Editing a nanobody against LolA

The target is the outer membrane lipoprotein carrier protein LolA from Crocitinomicaceae: MKPVLLLFIFISLNIYAQEVPLTETELKAFTTRIETETKKLTSLTTDFEQQKHLAFLSNDIQSYGKMFLRADGALKWSYTEPNKYSVIFKNNAIYINDNGKKSTVSGDQDMFKKINHLIAGSVSGKLFNDNDFSIRYFKVDNEIKVKLIPDNKTLKKYLTEVHLYFPQNEALVSKVKLIEPSGDYTLILFKNKKLNVKIDPNIFKH

The starting nanobody, numbered sequentially rather than by an antibody scheme: EVQLVESGGGLVQAGGSLRLSCVASGINFSNRVLAWYRQPPGNERDWVATIYKTETKYADSVKGRFTVSRDNAKNTLYLQMNSLEPEDTATYYCWDSDLFIWGQGTLVTVSS

Here is the predicted structure of the unmutated complex.
């Protein structure tokens, strides 16, 4: 039974050694790569998978859909499974279509807007100059991990951290993690990204 | 407009009961993660209870006294509050965890 003890030691070391802050040179290379690629970007379409983890559930809640992003910052989340609905963020406003029933979200619902601004900004290369968050940059495994920590007292009650993951050789976010104070979280994975394909203008119509 | 509208708040004596309701319009509550939060006067909002389908979780301060439930046909979330204490005085908010949106709140005042 000696192999079990060796496994325990390696697990502990890996947890601490996985996140290393970016050097100034690495950060400049990262930000330059993102800026360069966003000058070329007119649109993005991607599949997404969403896992919502609640500690009291045996299994995570799985959702699936497509995300559409236009260079002007218009963003659509189109959920297809298990429930069909869509959310459009454009011109600092939010529009919802719940299985054909159209509605808007009040302007005083700030948190959803802030999260969508971060995601749209990360994909469009407009780096995170939001006064509501402190931003830290790490390398971990073969990814760059960006931690956004809310500075706003109100945001801190609902959102402990936002983590954005960029594959080492890419300028586009591949994974987003939204962490709540309870330890519950939402994980969004982007797959099958297609850049600069023409998006039907009706996609962003409400 | 998406709206979460809380009701059922009011003034109640310690030891009493209230039932809060949250009616949704513009979205369907079915299969959503829903919660109650409360904001005591002069304090931040604190989590009270979460429900997904039939599974529930409660803050320690309300376990055994509060019950969260839902009626999907009425698009309504409920909070049954029993054995109320003055420390339960707060504005109570309905929360949709999938969209991160709030209701307008309903005030509960518990007097001694």
């Amino acid at each position: 039974m000696k192999p079990v003890l060796l496994l325990f030691i390696f697990i502990s070391l890996n947890i601490y050694a996985q996140e290393v802050p970016l050097t100034e040179t690495e950060l400049k290379a990262f930000t330059t790569r993102i800026e360069t690629e966003t000058k070329k970007l007119t649109s993005l379409t991607t599949d997404f998978e969403q896992q919502k983890h609640l500690a009291f559930l045996s299994n995570d809640i799985q959702s699936y859909g497509k995300m559409f992003l236009r260079a002007d910052g218009a963003l659509k989340w189109s959920y297809t499974e298990p429930n069909k609905y869509s959310v459009i963020f454009k011109n600092n406003a939010i529009y919802i279509n719940d299985n054909g029933k159209k509605s808007t979200v009040s302007g005083d619902q700030d948190m959803f807007k802030k999260i969508n601004h971060l995601i749209a900004g990360s994909v469009s290369g407009k780096l995170f100059n939001d006064n509501d968050f402190s931003i830290r940059y790490f390398k971990v495994d073969n990814e760059i991990k960006v931690k956004l920590i809310p500075d706003n007292k109100t945001l801190k009650k609902y959102l402990t951290e936002v983590h954005l993951y960029f594959p080492q050789n890419e300028a586009l976010v591949s994974k987003v993690k939204l962490i709540e104070p309870s330890g519950d979280y939402t994980l969004i994975l982007f797959k099958n990204k297609k850049l600069n394909v023409k998006i039907d203008p009706n996609i962003f119509k409400h | 407009e998406v709206q979460l509208v809380e009701s059922g708040g009011g003034l109640v004596q310690a030891g009493g009961s209230l039932r809060l309701s949250c009616v949704a319009s513009g979205i369907n509550f079915s299969n959503r993660v829903l919660a109650w939060y409360r904001q005591p006067p002069g304090n931040e909002r604190d989590w009270v209870a979460t429900i997904y389908k039939t599974e529930t979780k409660y803050a320690d301060s309300v376990k055994g006294r509060f019950t969260v439930s839902r009626d999907n046909a009425k698009n309504t979330l409920y909070l049954q509050m029993n054995s109320l204490e003055p420390e339960d005085t707060a504005t109570y908010y309905c929360w949709d965890s999938d969209l991160f949106i709030w209701g307008q709140g309903t005030l509960v005042t518990v007097s001694s």

All structures and binding effects described here are computed, not measured.

Step 1. Consider N31S in the binder's CDR1. Does it raise, lower, or preserve binding relative to the reference, meaning the best design so far?

Prediction: Preserves it. Asparagine and serine both only graze target N83, so there seems little to gain or lose. The starting nanobody remains the reference.

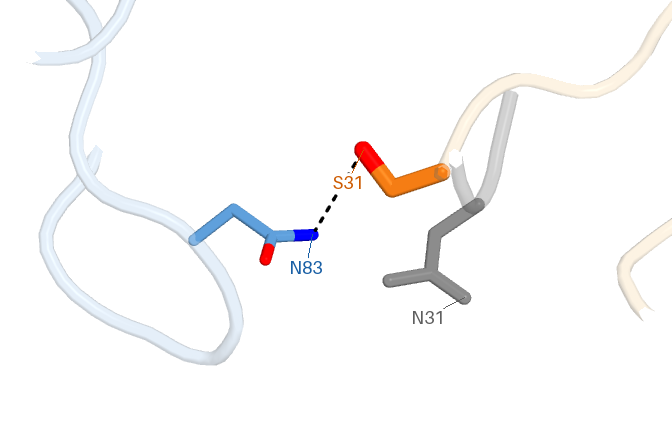
N31S beside target N83, with the old side chain gray, the new one orange and the target blue. In every panel, a dashed line is a polar contact in that particular model; only those that persist from model to model count as bonds in the text.

Step 2. Does F100Y, in CDR3, disrupt the binder's association with the target?

Prediction: No, association is strongly promoted. The ring still rests against target M111 and I115 but trades L178 for Y158. Elsewhere, binder E55 gains hydrogen bonds to target S58, and binder D98 a salt bridge to target K52. Tyrosine may suit this patch by staying largely nonpolar while engaging target Y158. F100Y is carried forward.

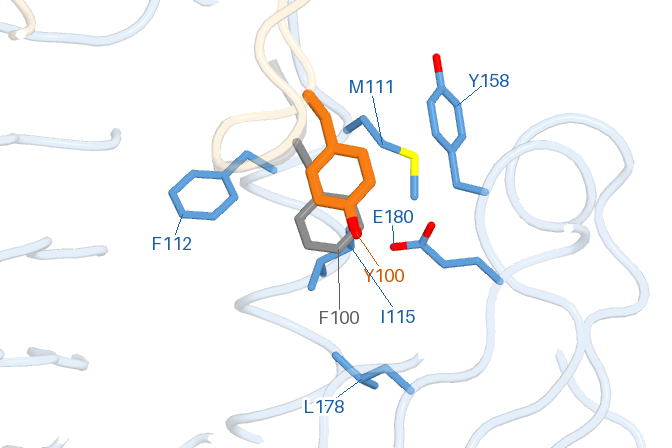
F100Y among target M111, F112, I115, Y158, L178 and E180.

Step 3. You need a binder at least as good as the reference. Does K57R+S97N clear that bar?

Prediction: Yes, it matches it. In CDR2, arginine lies against target F56 as lysine did. In CDR3, asparagine takes over serine's hydrogen bond to target K52. Both edits preserve the existing chemistry, and neither is kept.

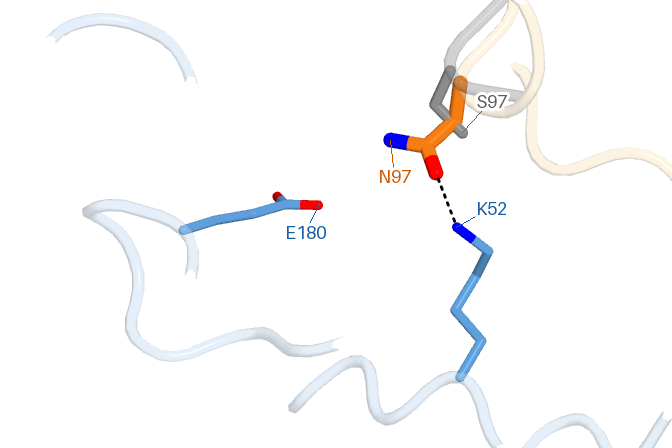
S97N with target K52 and E180.

Step 4. Is binding preserved, improved, or reduced following L99I in CDR3?

Prediction: Reduced. Both isomers touch target I96 and F112, and binder I101 gains contact with target V105. However, the binder loses its hydrogen bonds to target S58 and its salt bridge to target K52. Branching nearer the backbone may shift how the loop sits. L99 stays.

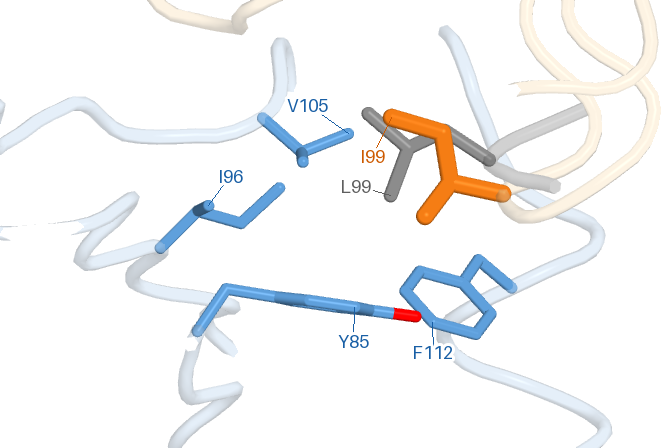
L99I among target Y85, I96, V105 and F112.

Step 5. Relative to the reference, would Y100R be expected to raise or lower binding?

Prediction: Lower it, most likely. Arginine reaches target M111 and I115 but loses Y158, and its charge is probably unwelcome among these hydrophobic side chains. Y100 stays.

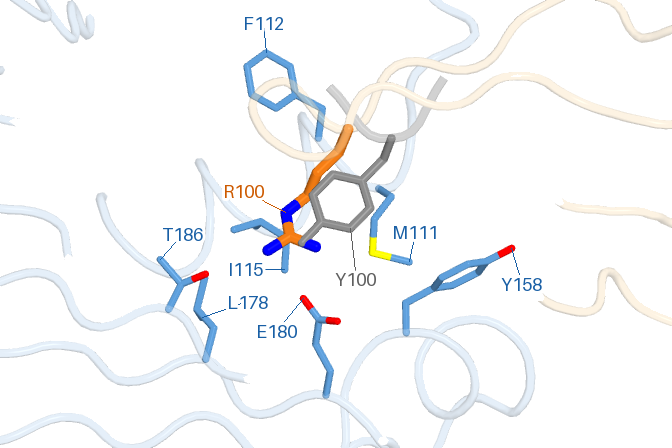
Y100R with nearby target residues, including M111, I115 and Y158.

Step 6. Consider N28S+S97K. Does the pair raise, lower, or preserve binding?

Prediction: Raises it. In CDR1, residue 28 keeps its backbone hydrogen bond to target D98. Binder residue 97 exchanges a hydrogen bond to target K52 for contact with L54 and a salt bridge to E180. Meanwhile, binder L99 leaves target I96, and binder W102 loses its backbone hydrogen bond to target Q109. Lysine's reach and charge plausibly help, though neither edit is tested alone. Both enter the reference.

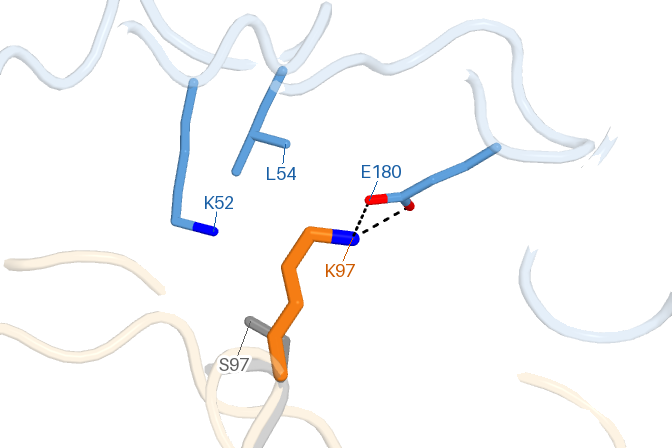
S97K with target K52, L54 and E180.

Step 7. Does N31S+T56Y disrupt association with the target?

Prediction: No, association is unaffected. Binder N31 now has a hydrogen bond to target N83, which serine gives up at no apparent cost. In CDR2, residue 56 only skims target F56 as either threonine or tyrosine. The reference stands.

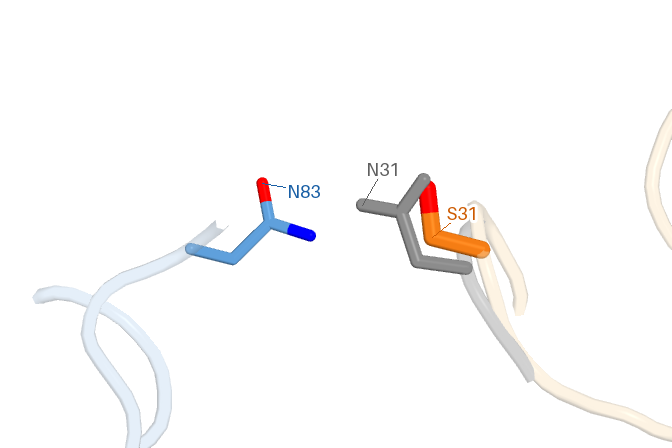
N31S next to target N83.

Step 8. Is the S30E variant at least as good a binder as the reference?

Prediction: Yes, it matches it. Neither side chain at this CDR1 position makes lasting contact with the target, which probably explains why the added charge matters little. S30 stays.

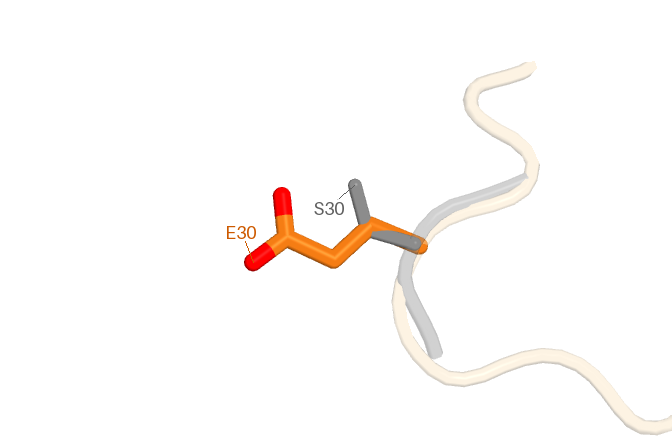
S30E, with no target residue near enough to draw.

Step 9. Is binding preserved, improved, or reduced following S28R?

Prediction: Preserved. Arginine keeps the backbone hydrogen bond to target D98 and adds packing, further hydrogen bonding and a salt bridge with that residue. Binder R32, however, loses its hold on target Y85, so gain and loss may cancel. S28 stays.

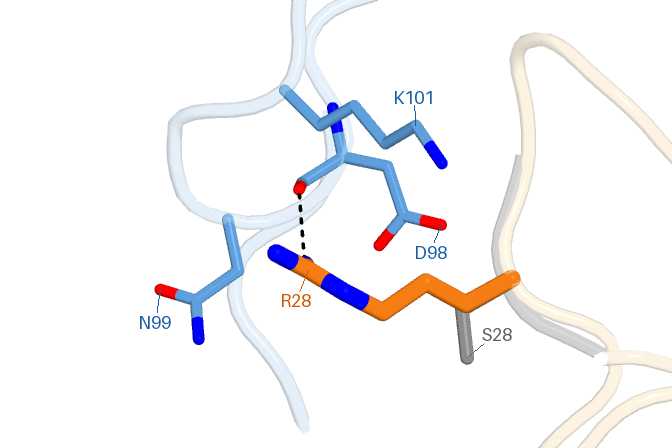
S28R with target D98, N99 and K101.

Step 10. Would L99P be expected to raise or lower binding relative to the reference?

Prediction: Lower it, most likely. Proline still meets target F112, and binder Y52 gains target F56, but binder W95, K97 and I101 part from target Y158, L54 and Q109, respectively. Proline's constrained backbone may distort CDR3. L99 stays.

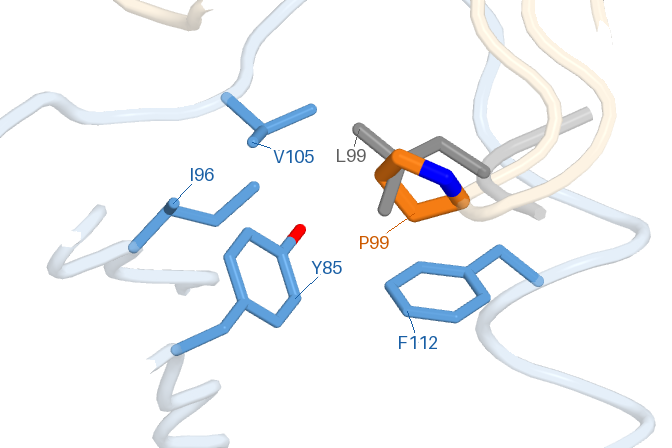
L99P among target Y85, I96, V105 and F112.

Step 11. Consider E55K in CDR2. Does it raise, lower, or preserve binding?

Prediction: Preserves it. Lysine loses the hydrogen bonds to target S58 but still lies along F56 and L57. Binder I27 and L99 pick up target I96, and binder K97 forms a salt bridge with target D184. These gains may compensate, or packing may matter more here than charge. E55 stays.

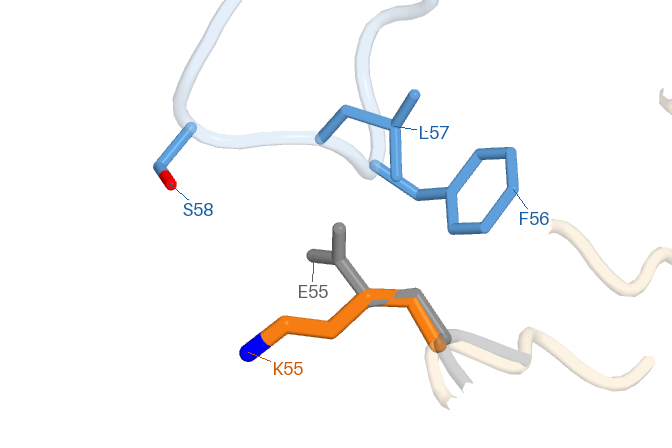
E55K beside target F56, L57 and S58.

Step 12. Does S28Y+E55Y disrupt the binder's association with the target?

Prediction: No, association is about the same. Binder Y28 retains the backbone hydrogen bond to target D98 and leans on it and target K101. Binder Y55 keeps target F56 and L57 but loses the bonds to S58. Binder K97 gains a salt bridge to target D184, the backbone bond to target S103 passes from binder G26 to V2, and binder R32 loses its hydrogen bond to target Y85. The exchanges appear to balance, and neither edit is kept.

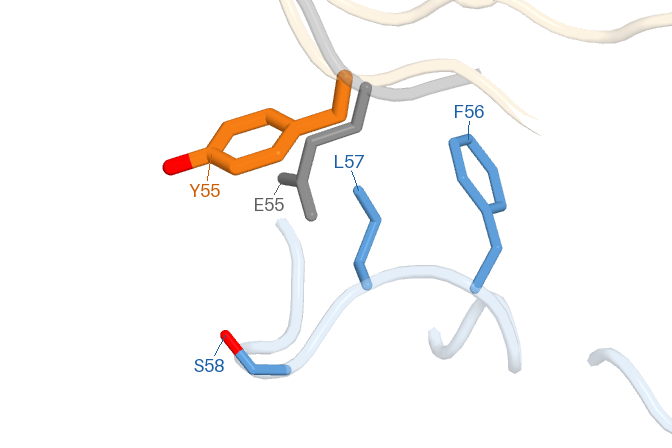
E55Y beside target F56, L57 and S58.

Step 13. You need binding no weaker than the reference's. Does Y52P, in CDR2, clear that bar?

Prediction: No, it falls short. Tyrosine covers target L57 and I61, whereas proline meets L54 and L57. Binder R32 loses target Y85 and binder E55 loses target F56, although binder K97 pairs with target D184. Removing the broad ring while constraining the backbone probably unsettles the neighboring contacts. Y52 stays.

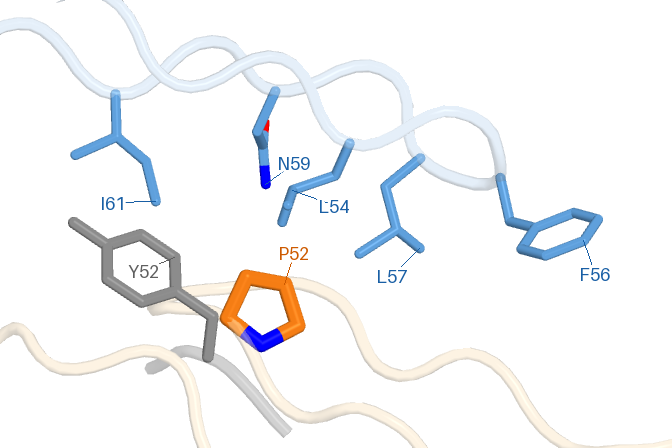
Y52P with target L54, F56, L57, N59 and I61.

Step 14. Is binding preserved, improved, or reduced following K97Y+D98V in the binder's CDR3?

Prediction: Greatly reduced. Tyrosine gives up target L54 and the salt bridge to E180, and only brushes K52. Valine replaces the salt bridge to target K52 with contact to Y85, while binder N31 settles against target N83. Losing both charge pairs is the likely cause, though the cost cannot be divided between the edits. Neither is kept.

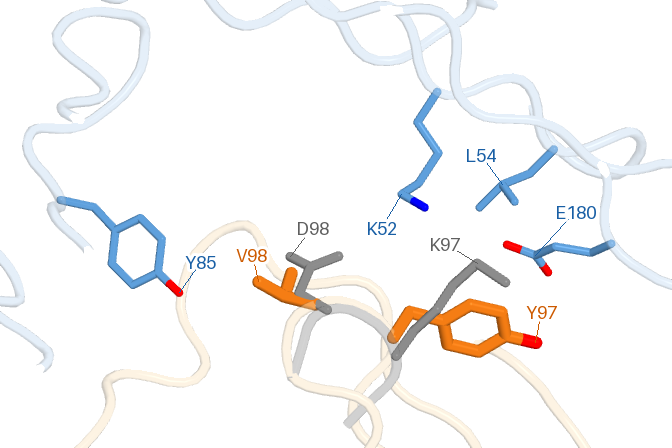
K97Y+D98V among target K52, L54, Y85 and E180.

Step 15. Relative to the reference, would Y52E be expected to raise or lower binding?

Prediction: Lower it, most likely, and by a lot. Glutamate still touches target L57 and I61. Binder R32 loses its hydrogen bond to target Y85, while binder E1, I27 and N31 gain contacts with target S106, I96 and N83, respectively. These shifts hardly explain the drop, which may reflect placing a charge against nonpolar side chains. Y52 stays.

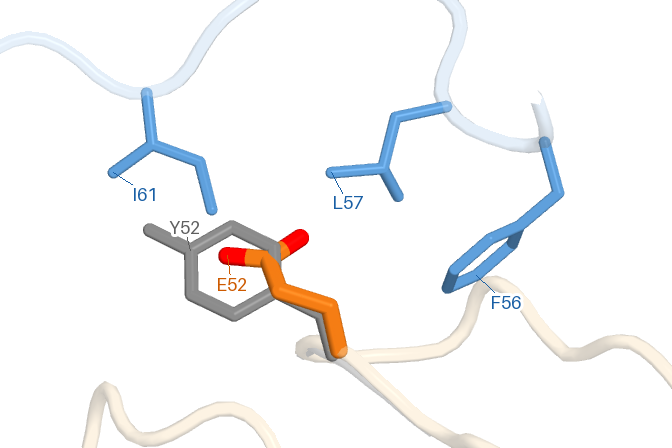
Y52E with target F56, L57 and I61.

Step 16. Consider Y100I. Does it raise, lower, or preserve binding?

Prediction: Preserves it. In the current reference, tyrosine touches target M111, F112, I115 and Y158. Isoleucine keeps M111 and Y158, though binder W95 loses the latter. Since phenylalanine and arginine both missed target Y158, a hydrophobic side chain that reaches it may be what counts. Y100 stays.

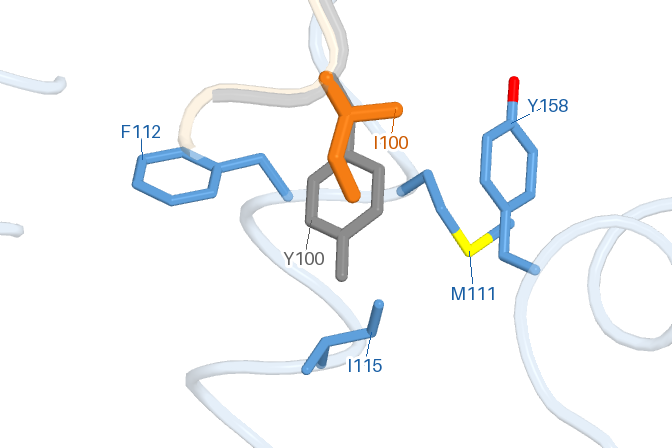
Y100I among target M111, F112, I115 and Y158.

Step 17. Does R32F+T50L disrupt association with the target?

Prediction: No, association is unaffected. In CDR1, phenylalanine loses arginine's hydrogen bond and packing with target Y85, scarcely reaching it or target D98. In CDR2, leucine meets target F56 as threonine did. Binder E55 leaves target F56, but binder I27, N31 and V33 gain packing with target I96, N83 and F56, respectively, perhaps offsetting the losses. Neither edit is kept.

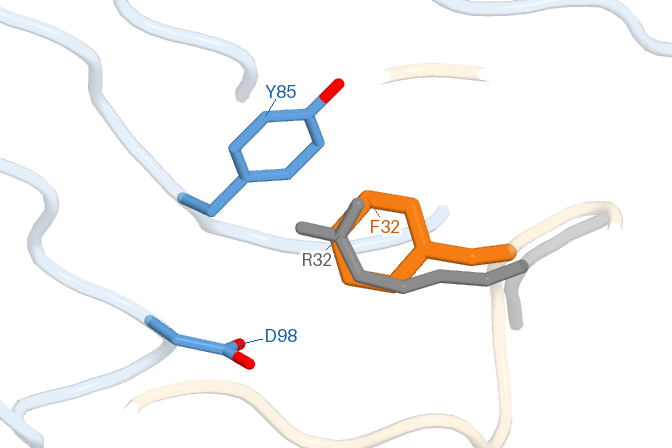
R32F near target Y85 and D98.

The best design overall carries N28S+S97K+F100Y and is predicted to bind far better than the start: EVQLVESGGGLVQAGGSLRLSCVASGISFSNRVLAWYRQPPGNERDWVATIYKTETKYADSVKGRFTVSRDNAKNTLYLQMNSLEPEDTATYYCWDKDLYIWGQGTLVTVSS

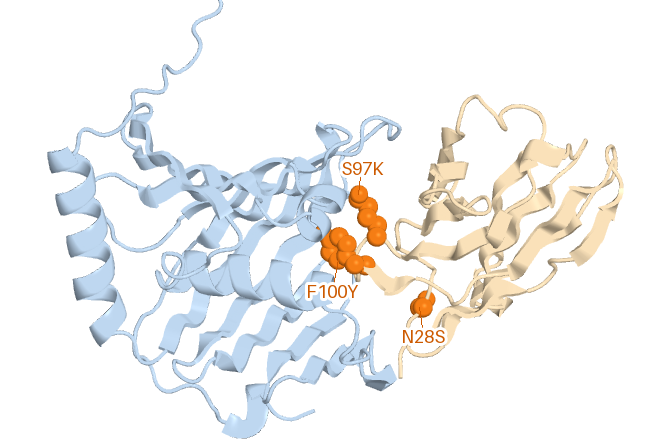
The final complex, with the target pale blue, the binder pale orange and the side chains that differ from the start as orange spheres.

What, then, does this target want? The predictions favor a CDR3 that combines charge pairing with hydrophobic packing. Binder K97 and D98 complement target E180 and K52, though their separate contributions are untested. Leucine at binder position 99, against target F112, does better than isoleucine or proline. Position 100 favors tyrosine or isoleucine, both of which reach target M111 and Y158. In CDR2, the favored residue at position 52 is tyrosine, lying over target L57 and I61.

Binder positions 28, 30, 31, 32, 50, 55, 56 and 57 appear tolerant of the edits tried, and extra contacts there need not improve predicted binding. The predictions argue against glutamate at 52, arginine at 100, proline at 52 or 99, and removing both CDR3 salt bridges together.